The target was a VapC family toxin of a type II toxin-antitoxin system from uncultured Caulobacter sp.

Target sequence: MNYVLDASMALAMLFDDEVTAETEMALDIVAEVGAVVPSLWRLEVANALRSAALRRRYDIGSLDAMLDQLKQLPISVDGETDERAWGPTLDLSRTEGLPVYDAAYLELALRLDATLLSCDRDLVARARARGLGVIAP

Starting nanobody, numbered sequentially along the chain: QVQLVESGGGLVRPGGSLRLSCAASGSLFLLYEMGWYRQAPGKQRELVARIKRFGNATYADSVKGRFTISRDNAKNAVYLQMNSLKPEDTAVYYCNAQRSAYTKEQYWGQGTQVTVSS

Computed backbone of the complex, before any changes:
């Protein structure tokens, strides 16, 4: 069973005010089984995490601690993200009306027949419409 | 798996202070809500203080203003500063790690004895 983790779920697993039964289930899955992410995921997480931490007035040490927790999880980076970016991923972006970065997660999930772990309502809706498993709040 | 080891307990006179430490080993420490509980002889284990991932703390009414819970996420450690100690604070103090109420996963230390007496 393959799982694809997006940045929205990664953040939701870290912040107390975003924790739900579904984010805890996703954390259990990722910790025990692992997840696959597109190569852009690390930059997306870093940027989103920095912005969310600033809004909550967390100090720099808290940001480092959050990144260290994600580094401990068995998350692997997909090796085909770049190769697919200007073909299947761009095609999905056009067909589904998704930003290209979001389409990268959908393309990966479809290619791997993976369950999507996401809090992004648009991405979740497209994944479900294509028959993929989804864990979302 | 998380293992928790408490230290810093001991014998102290009323009005004195102690600082308890809890060292956590294992992964994902930041993702646990940490807490201190205590159990006096013949009584049920009761909550003393709890601290969320990013420092929001709650306290039992009996210790508010006297005890302070803190955590150091870089060192995987939780502390309980106990001031103005009273004989009724005498108990075994336990460190607890709980990820969330939804998963009910939690871990306990072996406890450290605190005795407040003349």
């Amino acid at each position: 069973m393959n799982y694809v983790l997006d940045a929205s779920m990664a953040l939701a697993m870290l912040f107390d005010d975003e924790v739900t039964a579904e984010t805890e289930m996703a954390l259990d899955i990722v910790a025990e089984v692992g997840a696959v992410v597109p190569s852009l995921w690390r930059l997306e997480v870093a940027n989103a995490l920095r912005s969310a931490a600033l809004r909550r007035r967390y100090d720099i040490g808290s940001l480092d601690a959050m990144l260290d927790q994600l580094k401990q999880l068995p998350i692997s980076v997909d090796g085909e993200t770049d190769e697919r970016a200007w073909g299947p991923t761009l095609d999905l972006s056009r067909t589904e009306g998704l930003p290209v970065y979001d389409a990268a997660y959908l393309e990966l999930a479809l290619r791997l027949d993976a369950t999507l772990l996401s809090c992004d309502r648009d991405l979740v809706a497209r994944a479900r419409a294509r028959g993929l498993g989804v864990i979302a709040p | 798996q998380v293992q928790l080891v408490e230290s810093g307990g001991g014998l102290v006179r009323p009005g004195g202070s102690l600082r308890l430490s809890c060292a956590a080993s294992g992964s994902l420490f930041l993702l646990y809500e940490m807490g201190w509980y205590r159990q006096a002889p013949g009584k049920q284990r009761e909550l003393v203080a709890r601290i969320k991932r990013f420092g929001n703390a709650t306290y039992a009414d009996s210790v508010k203003g006297r005890f302070t819970i803190s955590r150091d996420n870089a060192k995987n450690a939780v502390y309980l500063q106990m001031n103005s100690l009273k004989p009724e604070d005498t108990a075994v103090y336990y460190c607890n790690a709980q990820r969330s109420a939804y998963t009910k996963e939690q871990y306990w230390g072996q406890g450290t004895q605190v005795t407040v007496s003349s």

All structures and outcomes here were computed, and no affinity was measured.

## Candidate 1: L30F + L31A

The L30F + L31A variant was predicted to bind more tightly than the starting design. In the binder's CDR1, L30 had packed against target A65, M66 and Q69, and L31 against target L14 and L27. In a shifted pose, F30 lay against target L27, Q69, Q72 and L73, while the new alanine only grazed L27. A larger ring beside a smaller neighbor may have suited this partly hydrophobic surface, though neither mutation was tested alone. The pair became the incumbent.

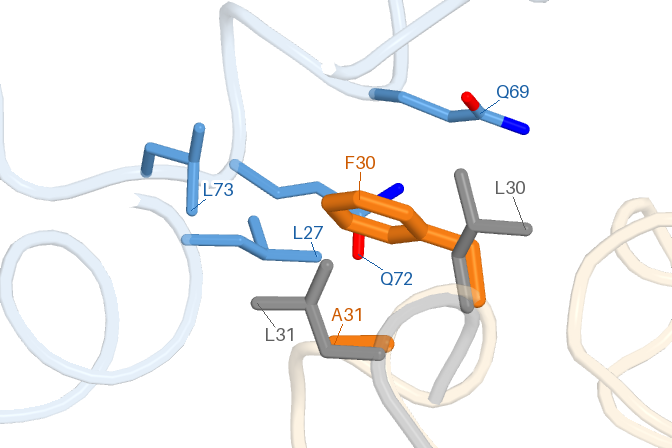
L30F + L31A near target L27, Q69, Q72 and L73, with the old binder laid onto the new pose, old side chains gray, new ones orange and target residues blue. Here and below, any dashes link polar atoms that lie close in one sampled model; only those that persist from model to model count as bonds in the text.

## Candidate 2: L28Y

Predicted binding after L28Y was reduced. The binder's L28, in CDR1, had packed against target A31, Q72 and L73 and made a backbone hydrogen bond to Q72. Tyrosine kept only the contact with A31. The pose moved, and binder F30 also lost Q72 and L73, suggesting that the larger ring fitted poorly in this arrangement. Leucine was retained.

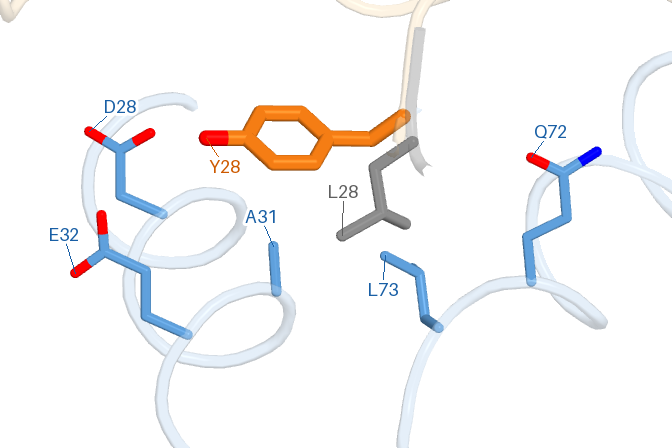
L28Y with target D28, A31, E32, Q72 and L73.

## Candidate 3: R99E + S100Y

Introducing R99E + S100Y brought a large decline in predicted binding. These CDR3 residues had made only glancing contacts, R99 with target D28, A31 and E32, and S100 with target E24 and D28. The variant could not be placed reliably. Glutamate facing so many carboxylates would be expected to repel them, but the bulky tyrosine could also have contributed. Both mutations were discarded.

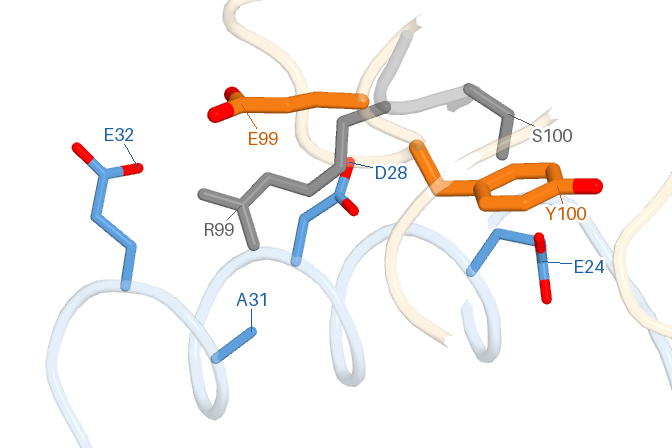
R99E + S100Y laid onto the earlier pose, near target E24, D28, A31 and E32.

## Candidate 4: S100I

The S100I variant was expected to bind more tightly than the incumbent. Where serine had skimmed target E24 and D28, isoleucine packed against V19 in a target loop, and this nonpolar pairing plausibly drove the gain. The pose also shifted: binder F30 reached target L14, and binder L28 traded target Q72 and L73 for L27. S100I was carried forward.

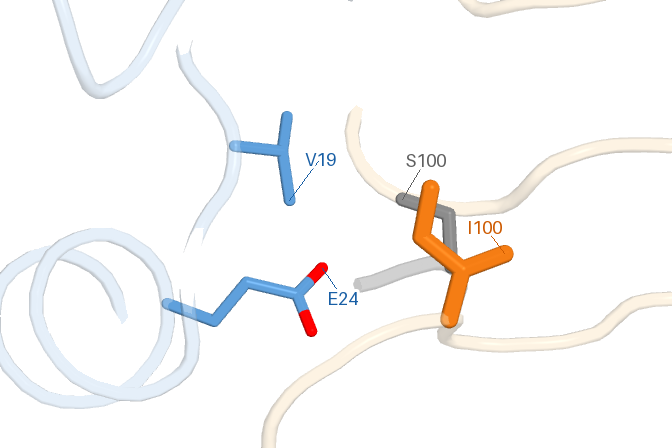
S100I with target V19 and E24, the old binder laid onto the new pose.

## Candidate 5: L28Y

Modelled binding after L28Y, now on the I100 background, was sharply reduced. Leucine had rested on target L27, D28 and A31. Tyrosine kept the latter two and donated a hydrogen bond to D28, but lost L27. An exposed hydrogen bond, which must compete with water, may have been poor compensation for that hydrophobic contact. The incumbent stood.

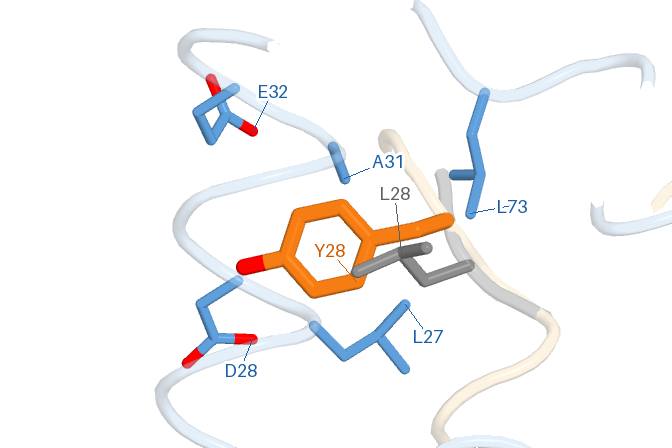
L28Y with target L27, D28, A31, E32 and L73.

## Candidate 6: A31D + F54L

With A31D + F54L came a steep fall in predicted binding. The binder's A31 had lightly touched target E24 and L27, while F54, in CDR2, had packed against target L14, A65 and M66. No dependable pose emerged for the variant. Aspartate may have been unwelcome near E24, and leucine may have covered the hydrophobic patch less well than an aromatic ring. The two effects could not be separated, and neither mutation was kept.

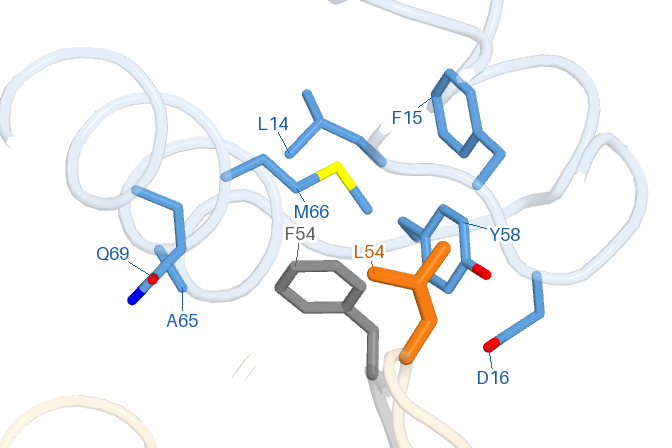
F54L laid onto the earlier pose, near target L14, F15, D16, Y58, A65, M66 and Q69.

## Candidate 7: K52N + Y102R

The K52N + Y102R variant was predicted to bind less tightly than the incumbent. In CDR2, K52 had touched target D16, whereas asparagine made no lasting contact. In CDR3, Y102 had packed against target A21, E24 and M25, with a backbone hydrogen bond to E24. Arginine sat farther along that helix, touching I29 and forming a backbone hydrogen bond to D28 and a salt bridge with E32. In the shifted pose, binder F30 lost target L14 and L27. The new ion pair apparently did not offset these losses, and the pair was dropped.

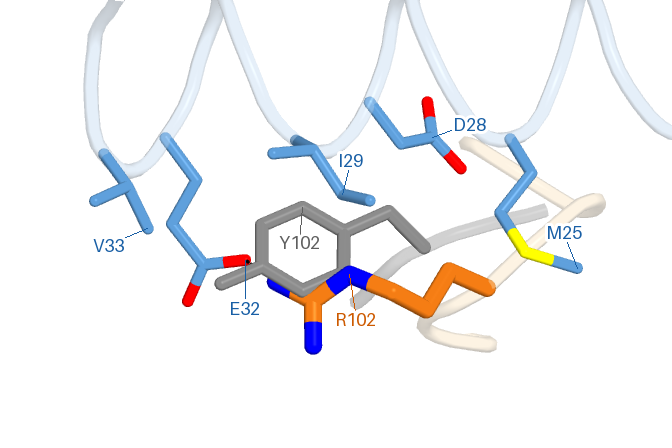
Y102R with target M25, D28, I29, E32 and V33, the old binder laid onto the new pose.

## Candidate 8: L28W + F54N

Computed binding after L28W + F54N was greatly reduced, and the model settled on no clear pose. Binder L28 had packed against target L27, D28 and A31, and F54 against target L14, A65 and M66. Tryptophan may have been too bulky for the first site, or asparagine too small and polar for the second. Both were rejected.

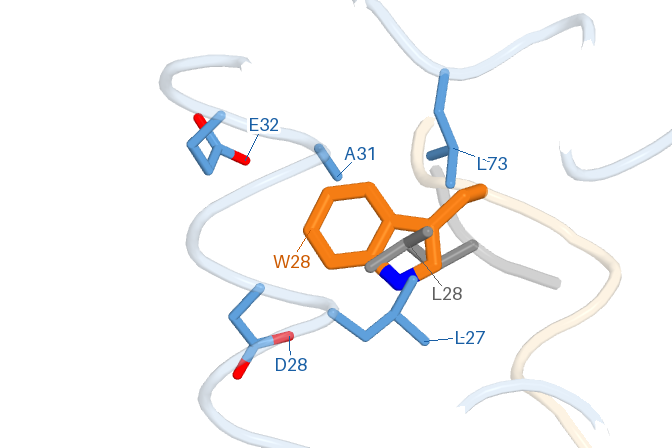
L28W with target L27, D28, A31, E32 and L73.

## Candidate 9: F54R + R99Y

Introducing F54R + R99Y produced a large drop in expected binding. Arginine at binder position 54 exchanged the packing on target L14, A65 and M66 for a hydrogen bond to the backbone of M13. Tyrosine at 99 lay against target D28, A31 and E32, replacing salt bridges with E24 and D28. The pose shifted, and binder F30 left target L14 and L27. Placing charge at a hydrophobic site while removing it from an acidic one probably mismatched both. The incumbent was unchanged.

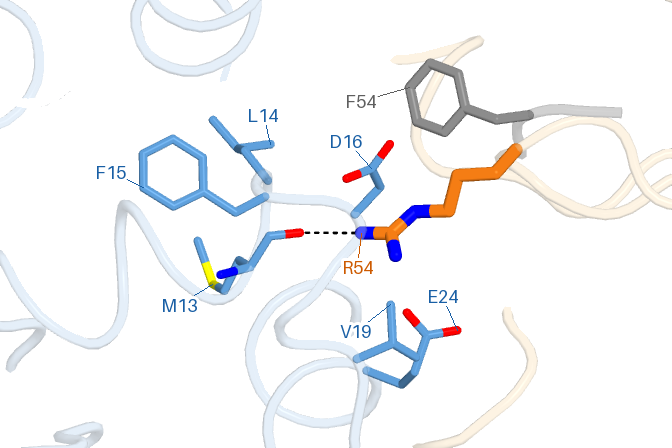
F54R with target M13, L14, F15, D16, V19 and E24, the old binder laid onto the new pose.

## Candidate 10: L28Y + Y102R

The L28Y + Y102R variant was modelled as binding more tightly than the incumbent. Like the leucine before it, Y28 packed against target L27 and A31, but it left D28, reached L73 and hydrogen-bonded to Q69, including its backbone. R102 preserved the tyrosine's contacts with target A21 and E24, backbone hydrogen bond included, and gave up M25 while adding salt bridges with E24 and D28.

L28Y alone had fared much worse on this same incumbent, so its value depended on Y102R. Perhaps arginine, by engaging target D28, left the tyrosine free to turn toward Q69. Unlike candidate 7, this design also retained K52. Both mutations entered the incumbent.

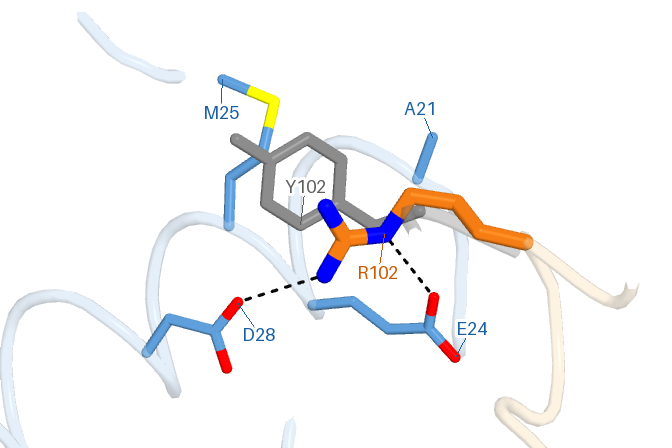
Y102R with target A21, E24, M25 and D28.

## Candidate 11: N56G + E105F

Predicted binding after N56G + E105F was essentially unchanged. Neither position, in CDR2 and CDR3 respectively, touched the target consistently before or after. Binder R99 gained a hydrogen bond to the backbone of target E24 without evident benefit, and the mutations were not adopted.

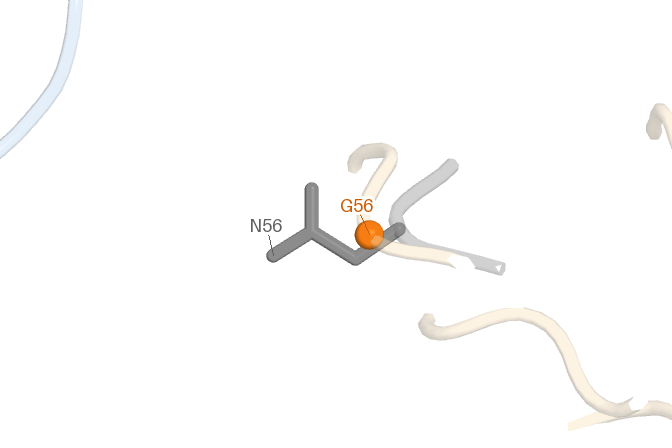
N56G, with no target residue close enough to be drawn.

## Candidate 12: F30Y + I100R

F30Y + I100R led to a large decline in modelled binding, with no reliable pose. Binder F30 had packed against target L14 and Q69. I100 had packed against target V19, with a backbone hydrogen bond to E24. Each mutation put a polar group where a nonpolar contact had been, and the cost of shedding its water could explain the result at either site. The incumbent remained.

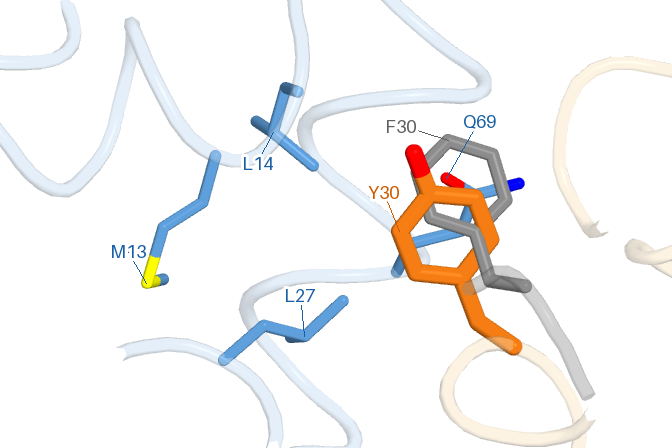
F30Y with target M13, L14, L27 and Q69.

## Candidate 13: T58D + Q106D

The T58D + Q106D variant was predicted to bind far less tightly than the incumbent. Neither position, in CDR2 and CDR3 respectively, made steady contact in either design. Elsewhere, binder R102 lost its packing on target A21 and its salt bridge with E24, while R99 gained one with E24. These changes hardly explained so large a drop, although two added negative charges may have been unfavorable toward an acidic surface. Both were discarded.

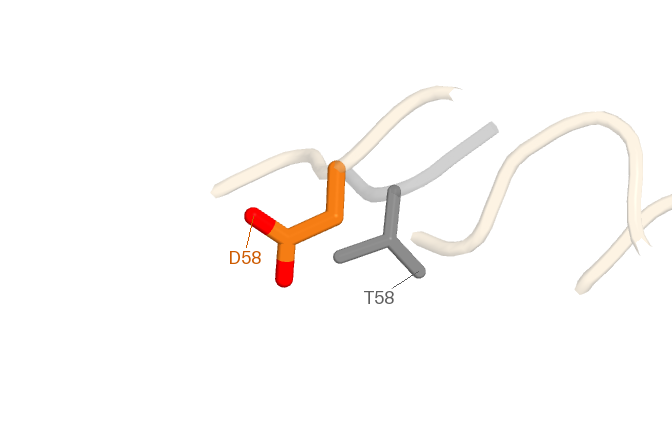
T58D, with no target residue close enough to be drawn.

## Candidate 14: Q98R

Expected binding after Q98R stayed about the same. Neither glutamine nor arginine at this CDR3 position held a contact with the target, suggesting that positive charge without a partner added little. Glutamine was retained.

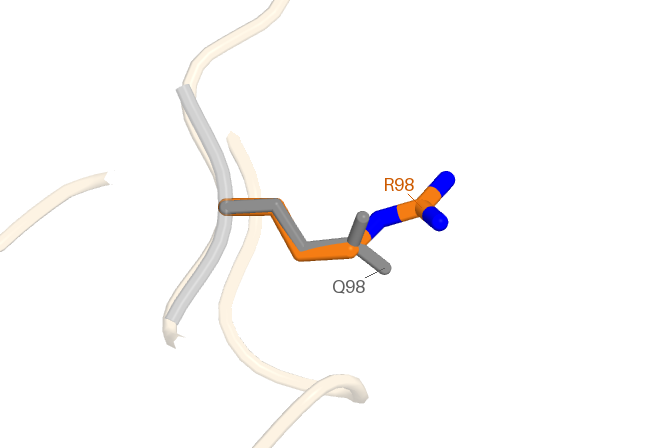
Q98R, with no target residue close enough to be drawn.

## Candidate 15: R53K + F54D

Introducing R53K + F54D gave a severe decline in predicted binding, and the pose became uncertain. Binder R53 had hydrogen-bonded to the backbone of target M13 and L14 and formed a salt bridge with D16, while F54 had packed against M66. Lysine keeps the charge but lacks arginine's broad array of hydrogen bond donors, and aspartate is a poor partner for methionine. Either could have been responsible, and neither was kept.

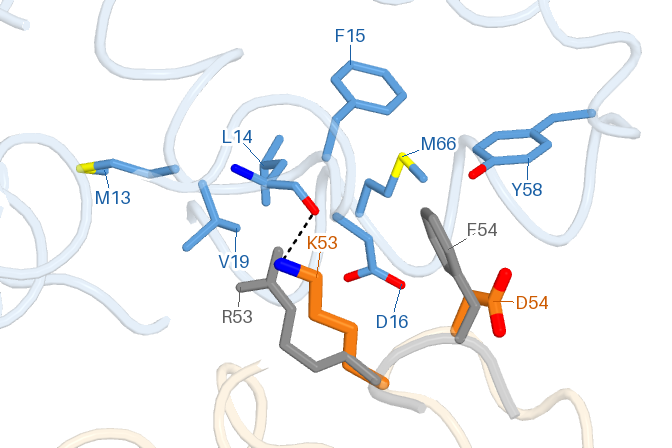
R53K + F54D with target M13, L14, F15, D16, V19, Y58 and M66.

## Candidate 16: F30R + A31M

The F30R + A31M variant was computed to bind much less tightly than the incumbent and found no convincing pose. Binder F30 had rested on target L14 and Q69, and binder A31 had just brushed target L27. Arginine brought charge to a largely nonpolar contact, and methionine may have crowded its neighbors. Both were rejected.

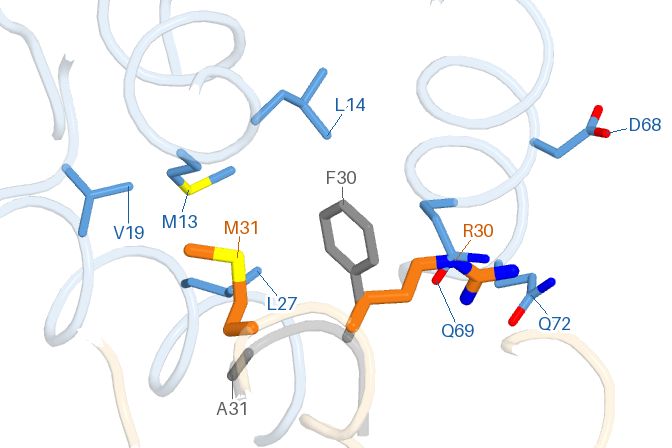
F30R + A31M laid onto the earlier pose, near target M13, L14, V19, L27, D68, Q69 and Q72.

## What the predictions favored

The best design was candidate 10, carrying L28Y + L30F + L31A + S100I + Y102R. It had a confidently modelled interface and far better predicted binding than the starting nanobody.

Final sequence: QVQLVESGGGLVRPGGSLRLSCAASGSYFFAYEMGWYRQAPGKQRELVARIKRFGNATYADSVKGRFTISRDNAKNAVYLQMNSLKPEDTAVYYCNAQRIARTKEQYWGQGTQVTVSS

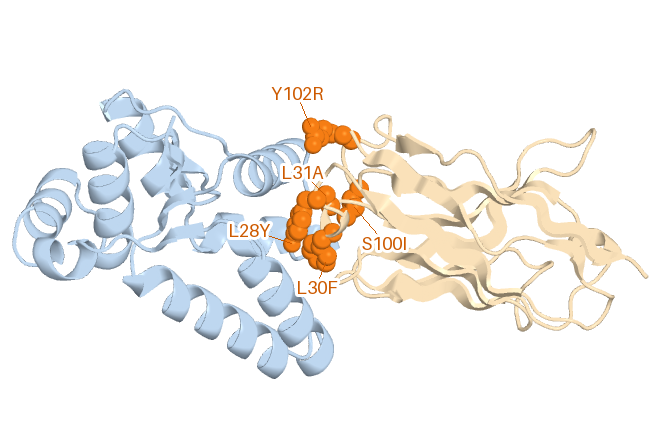
The final complex, with the target pale blue, the binder pale orange and side chains that differ from the start as orange spheres.

The predictions favored hydrophobic side chains at three binder positions: F30 against target L14 and Q69, F54 against M66, and I100 against V19, with a small alanine at 31. Tyrosine at 28 spanned target L27, A31, Q69 and L73, but was favored only together with R102.

The target's acidic residues were matched by binder arginines: R53 at D16 and the nearby backbone, R99 at D28, and R102 at E24 and D28. The backbone of binder residues 100 to 102 also hydrogen-bonded to target E24, with A101 resting on V19 and T20.

The predictions argued against adding acidic residues, even outside the contact surface, against placing polar groups at binder positions 30 and 100, and against replacing F54, R53 or R99. Each of these warnings came from paired mutations, so the blame attached to any single position remained an inference.